Target, a bacterial DUF615 domain-containing protein: MNEYEDDDLPLSRTKKKQQAKEVEEVASRLAEMGGQQFAQLELPEHVVREVGLVRSTKGRSALRRQVKHLAGVLRKDEEALESLLEQLENLDQVARGEKKQFHQLEDLRDRLCNRETFDAAFDEMLELAPGIDRNAIARLARSVHQHEDRRAYREIFKRLRDEVSA

Starting minibinder: MLQEEFQELLAMFNRIRKSMSLLERLEAVNLIFDVGFARGRGDEEAMARYIEELRRALERAAQ

Predicted starting complex, target first:
């Protein structure tokens, strides 16, 4: 009596080889990652130790062997690999999102404070921060337009940041 | 612009990553690293190539 048979297609074996290659590339990139990015990762202790060994390895041949070892550790522990991937996926998104959002909010403030771009910026603000006190922002922006009001200029950014962060 | 296109792809990745296979996620993550690395070097030609590769990988995964 046959148990459920697995389809052993050439694509299945090809996919396994490709996956091993991609895991090895992730391991290699951990070796090259900047210290600040790496410090933000929260990884299982045994993975942290293995990555540490790779990052401290000198010599091209020794490094390649250590990278393959780390890749093997990750391939044998799918839970650790999934955790690493989730951290890498979230690390880039968080770091990029915070910096991008800060620059977006500065740009939005500047456009709100420019008469020629105010209307378009106001519409964008309402989409980005629908809970914001729109009348207050309009008053602050007019004060910047008419009086170069530095307090209003900074208050607009503070309100944008606070509303988006909430 | 390349930065705007990259951010659109990151948003797409975040929408579909839970339904992606392990291999598809690995490929996408590696390409995201490549884009970031090219951007950090100021290598716009490499950045454009990796962005196109990332787009194709995500479009295949979304089918």
């Amino acid at each position: 009596m046959n148990e459920y048979e697995d389809d052993d297609l050439p694509l299945s074996r090809t996919k396994k080889k490709q996956q091993a290659k991609e895991v090895e590339e992730v391991a290699s990139r951990l070796a090259e990652m900047g210290g600040q990015q790496f410090a933000q990762l929260e990884l299982p202790e045994h993975v942290v130790r293995e990555v540490g060994l790779v990052r401290s390895t000198k010599g091209r041949s020794a490094l390649r062997r250590q990278v393959k070892h780390l890749a093997g550790v990750l391939r044998k522990d799918e839970e650790a690999l999934e955790s690493l991937l989730e951290q890498l996926e979230n690390l880039d998104q968080v770091a990029r999102g915070e910096k991008k959002q800060f620059h977006q909010l500065e740009d939005l403030r500047d456009r709100l404070c420019n008469r020629e771009t105010f209307d378009a910026a106001f519409d964008e603000m309402l989409e980005l921060a629908p809970g914001i006190d729109r009348n207050a922002i309009a008053r602050l922006a007019r004060s910047v337009h008419q009086h170069e009001d530095r307090r209003a200029y900074r208050e607009i950014f503070k309100r944008l940041r606070d509303e988006v962060s909430a | 612009m390349l930065q705007e296109e990259f951010q659109e792809l990151l948003a797409m990745f975040n929408r579909i990553r839970k339904s992606m296979s392990l291999l598809e996620r690995l490929e996408a993550v590696n390409l995201i690293f490549d884009v970031g690395f090219a951007r950090g070097r100021g290598d716009e030609e490499a950045m454009a190539r990796y962005i196109e590769e990332l787009r194709r990988a995500l479009e295949r995964a979304a089918q």

The site was largely helical, with target V23, L85 and L88 lying among charged residues such as E22, R29, E82 and E89. The binder's second helix laid L22, L23, L26, V29 and F33 against it and formed salt bridges through R25 and D34, while the first helix contributed contacts from F6, F13, N14 and R17. All structures and binding outcomes here came from computation, with nothing measured experimentally. Each mutant was compared with the template, the best design up to that point.

R17→V/L22→E caused a large predicted loss, with no reliable binding pose. Binder R17 had paired with target E89 and hydrogen-bonded to N90, which valine cannot do. Binder L22 had touched target Q19 and L81, where a charge may be unwelcome. Either swap could have been responsible.

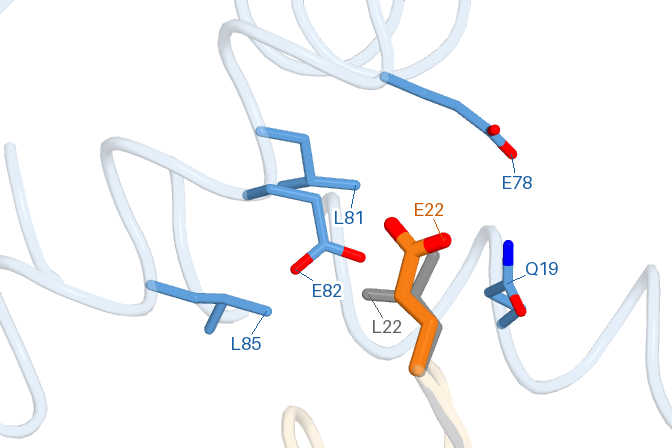
L22→E overlaid on the template pose near target Q19 and L81, with the old side chain gray, the new one orange and target residues blue. Each close-up shows one of several predicted models, with close polar atoms joined by dashes; the description keeps to bonds found in a majority of the models.

R17→V/L26→R was predicted to bind far worse and could not be placed with confidence. Besides removing the R17 salt bridge, it put a long, charged side chain where binder L26 had nestled against target Q19, E22, V23 and L85. The two effects could not be separated.

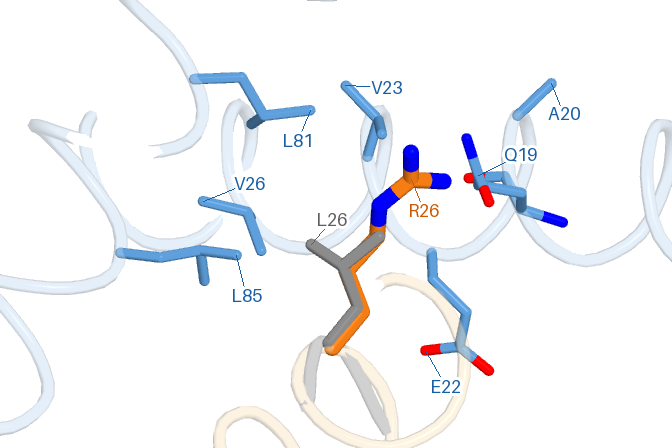
L26→R overlaid on the template pose near target E22, V23 and L85.

With L26→M, predicted affinity decreased and the pose became uncertain. Methionine is hydrophobic too, so leucine's branched shape may have mattered against target V23 and L85.

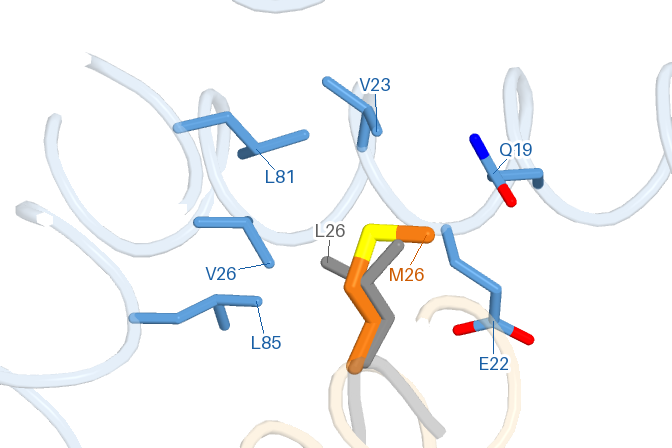
L26→M overlaid on the template pose near target V23 and L85.

F33→W was predicted to be neutral. The tryptophan kept phenylalanine's contacts with target R29 and L88 and added target M33 and V94 as the pose shifted. The larger ring was accommodated without benefit, and the template stayed.

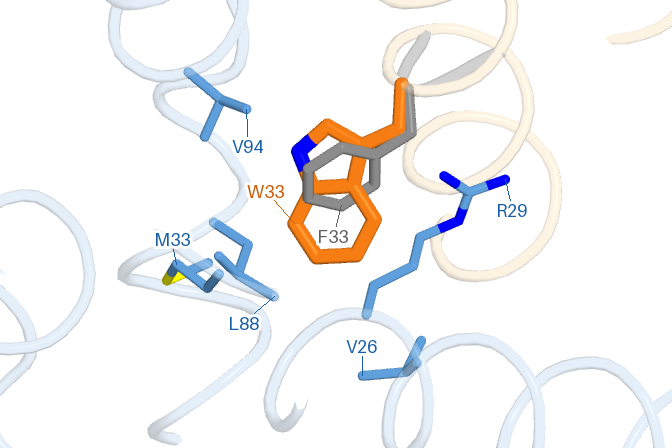
F33→W among target R29, M33, L88 and V94, with the old binder overlaid on the new pose.

F33→E was predicted to be strongly deleterious, leaving no dependable pose. Although glutamate might have paired with target R29, this position probably needed a nonpolar side chain to cover target L88.

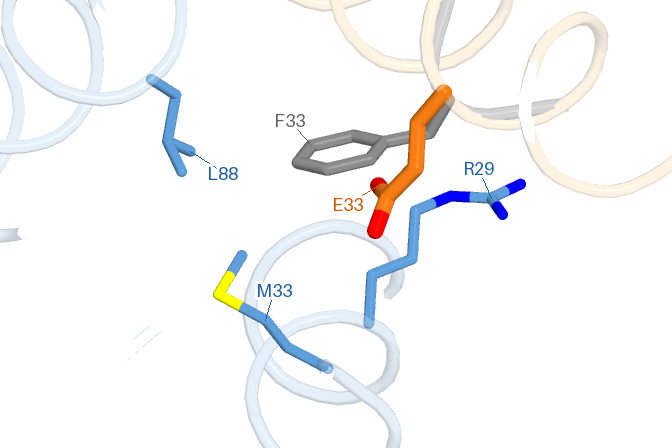
F33→E overlaid on the template pose near target R29, M33 and L88.

Predicted affinity fell sharply with L22→Q/L23→D, and no convincing complex formed. The two leucines had together covered target K15, Q18, Q19 and L81. Polar replacements plausibly weakened that packing, though neither was tested alone.

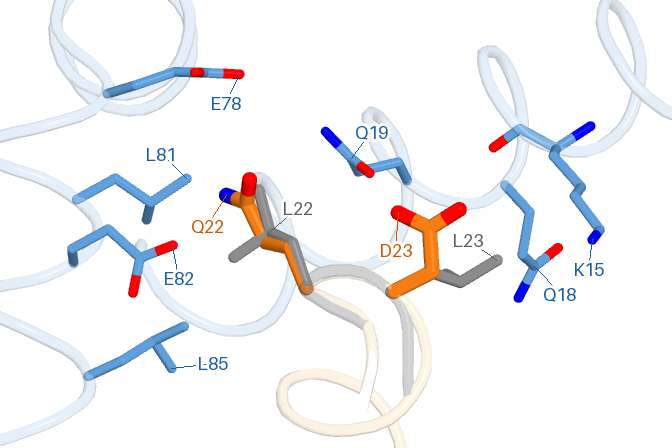
L22→Q/L23→D overlaid on the template pose near target K15, Q18, Q19 and L81.

Q3→E/E27→K gave a predicted gain and became the template. Binder E27 had sat close to target E22, like charge against like, and lysine kept the packing without that repulsion. Position 3 made no persistent contact before or after. Charge relief was therefore a plausible explanation, although the swaps came together.

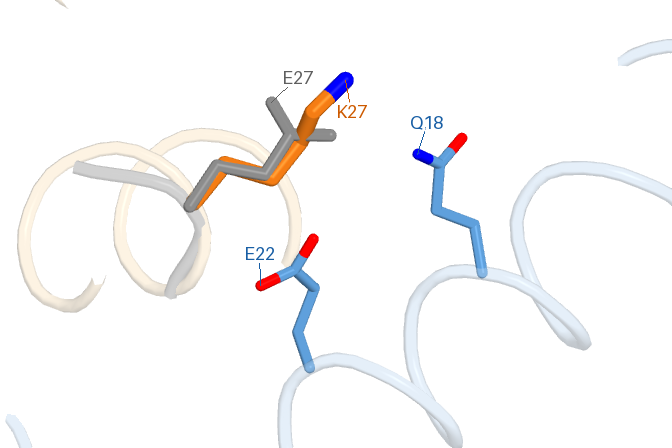
E27→K beside target Q18 and E22.

Q7→L/R25→F was predicted to bind much worse and had no trustworthy pose. Binder Q7 had lacked a stable target contact, whereas R25 had bridged target E82 and E89 and rested on L85. Losing those salt bridges seemed the likelier cause, but was not isolated.

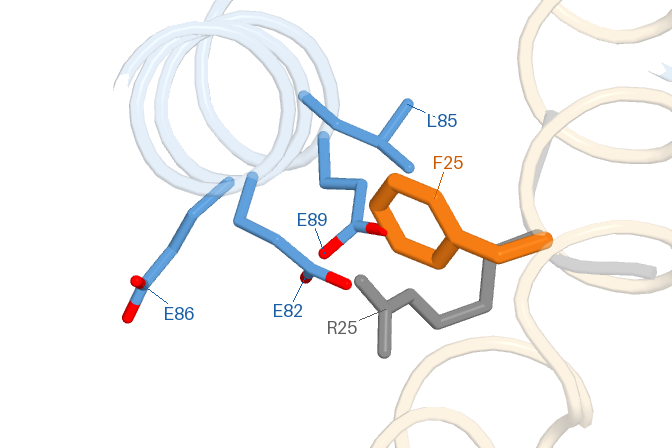
R25→F overlaid on the template pose near target E82, L85 and E89.

L26→N brought a large predicted loss, and the binder found no settled pose. Asparagine is close to leucine in shape, but its polar amide was probably a poor partner for target V23 and L85.

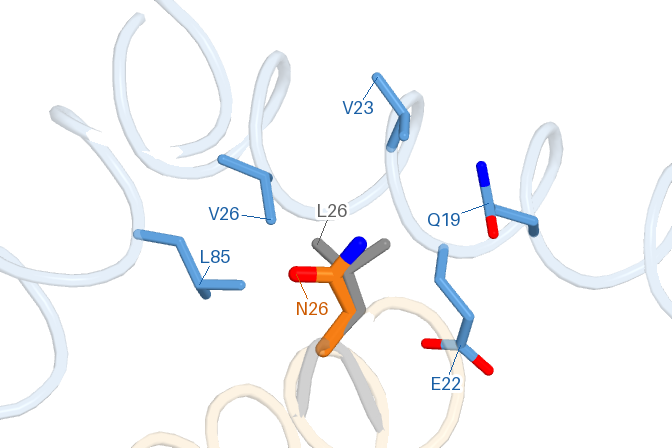
L26→N overlaid on the template pose near target V23 and L85.

G36→L increased predicted affinity and was carried forward. Glycine had made no lasting contact, while leucine reached target L91 and D92, apparently extending the packed surface along the second helix. The pose also shifted: binder N30 gained a hydrogen bond to the backbone of target V26, binder F37 met target R29, and binder L26 left target Q19.

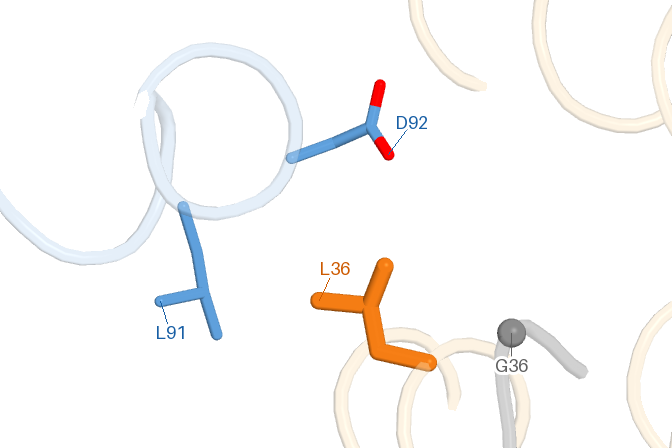
G36→L beside target L91 and D92.

F33→M was predicted to be beneficial and joined the template. Methionine kept the contacts with target R29 and L88 but gave up one that phenylalanine had by then made with target L91. Binder V29 gained packing against target E89, and binder N30 against target V26. The flexible side chain may have let its neighbours settle more closely.

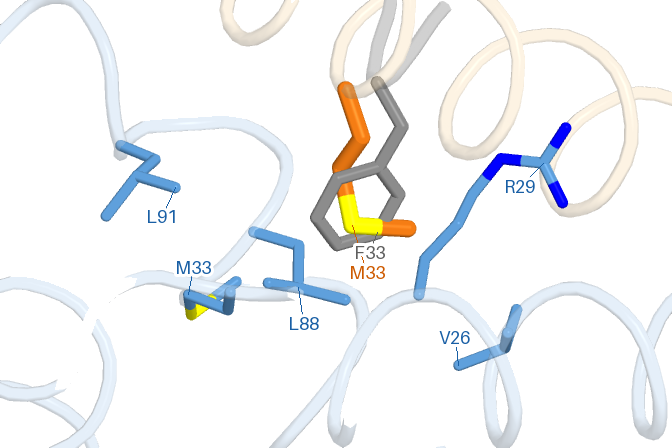
F33→M among target V26, R29, M33, L88 and L91.

R25→H left predicted affinity about the same and was not kept. In place of arginine's salt bridges to target E82 and E89, histidine hydrogen-bonded to E89 and leaned on L85. These contacts apparently compensated, even though binder Q7 and V29 lost some packing and binder E3 came near the like-charged target D92.

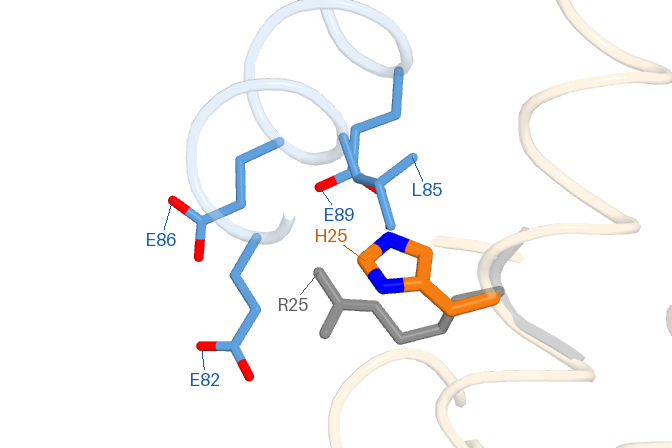
R25→H beside target E82, L85 and E89.

L26→H was predicted to be highly deleterious, with the pose unresolved. A rigid, polar ring presumably fitted poorly where leucine had met target E22, V23 and L85.

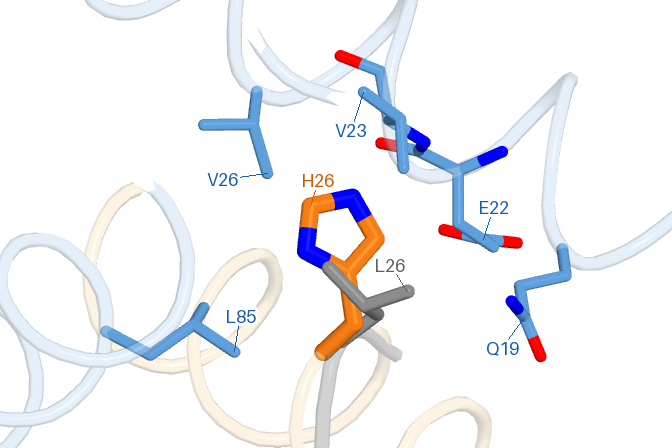
L26→H overlaid on the template pose near target E22, V23 and L85.

The reversion E3→Q made no appreciable predicted difference, so E3 stayed. In this template, binder E3 formed a salt bridge with target R96. Glutamine instead lay against R96 and hydrogen-bonded to target D92, with several contacts exchanged elsewhere. The result hinted that E27→K had supplied the earlier predicted gain, though the background had since changed.

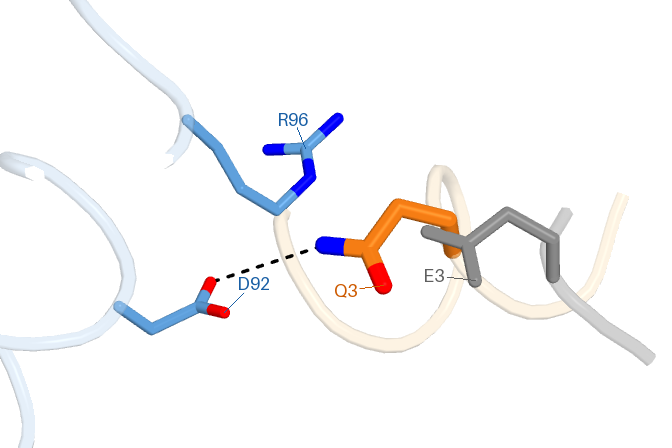
E3→Q beside target D92 and R96.

R25→K was predicted to bind worse. Lysine held the salt bridge to target E82 but lost the one to E89, and binder Q7, L22 and V29 each lost a packing contact. Since arginine and histidine both reached target E89, a polar contact there may have mattered more than positive charge alone.

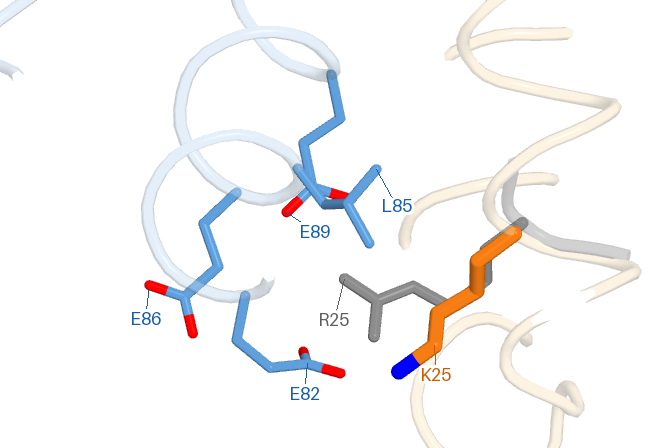
R25→K beside target E82 and E89.

F37→M produced a predicted loss. Phenylalanine had covered target R29 and M33, whereas methionine touched only R29. Binder Q7 also lost its hydrogen bond to target D92, and binder V29 its packing on target E89. The broad ring probably spanned this end of the site better.

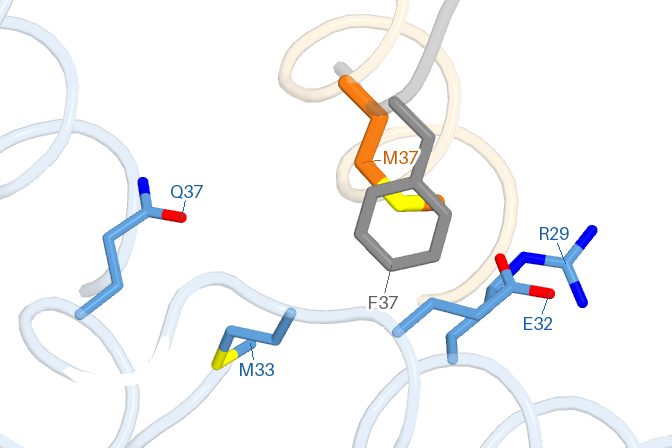
F37→M near target R29, E32, M33 and Q37.

L26→S cut predicted affinity steeply and yielded no credible pose. Small, polar serine likely left the space against target V23 and L85 unfilled.

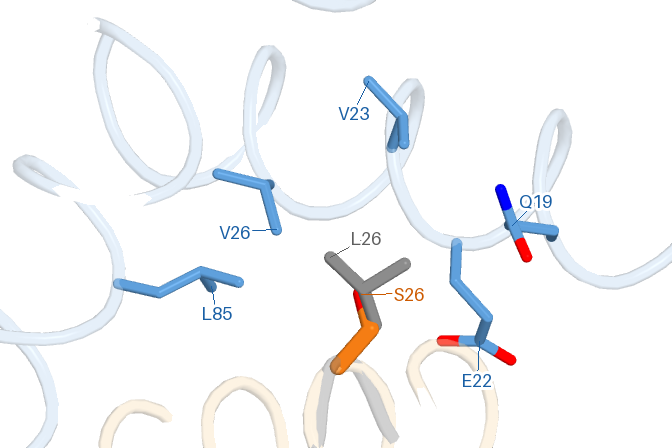
L26→S overlaid on the template pose near target V23 and L85.

L26→F was predicted to bind far worse. Phenylalanine retained leucine's contacts with target E22, V23 and L85 and added target V26 and L81, while binder R25 gained packing on L85. These contacts did not explain the outcome, although the series at this position suggested a need for leucine's particular size and shape.

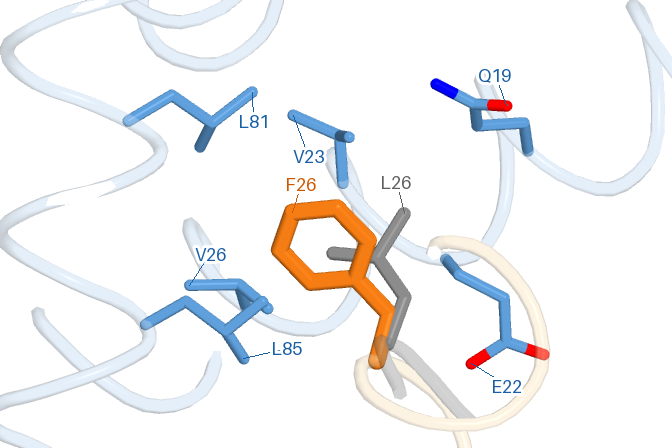
L26→F among target E22, V23, V26, L81 and L85.

The best design carried Q3→E/E27→K/F33→M/G36→L. It had a confidently modelled interface and was predicted to bind far better than the start.

Final sequence: MLEEEFQELLAMFNRIRKSMSLLERLKAVNLIMDVLFARGRGDEEAMARYIEELRRALERAAQ

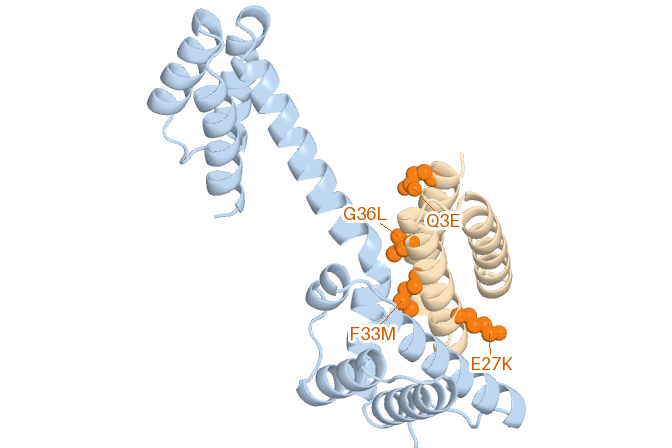
The whole final complex, with the target pale blue, the binder pale orange and side chains that differ from the start shown as orange spheres.

For this target, the predictions favor a binder helix with a well-fitted nonpolar face. Its most demanding position was 26, where leucine against target V23 and L85 outperformed every replacement tried. Position 33, over target R29 and L88, favored methionine and tolerated aromatic rings. Leucine at 36 extended the face to target L91, and phenylalanine at 37 covered target R29 and M33.

Around that face, the predictions favor arginine or histidine at binder position 25 to engage target E89 and, more tentatively, lysine at 27 beside target E22. Position 3 accepted glutamate or glutamine. Binder R17, L22 and L23 appear worth keeping, although they were changed only in double mutants. Binder V29, N30 and D34 held their places at the interface, with N30 hydrogen-bonding to target E22 and D34 pairing with target R29, but were never varied. The predictions argue against polar or bulkier residues at binder position 26, glutamate at 33, lysine at 25 and methionine at 37, and against assuming that added contacts alone improve a design.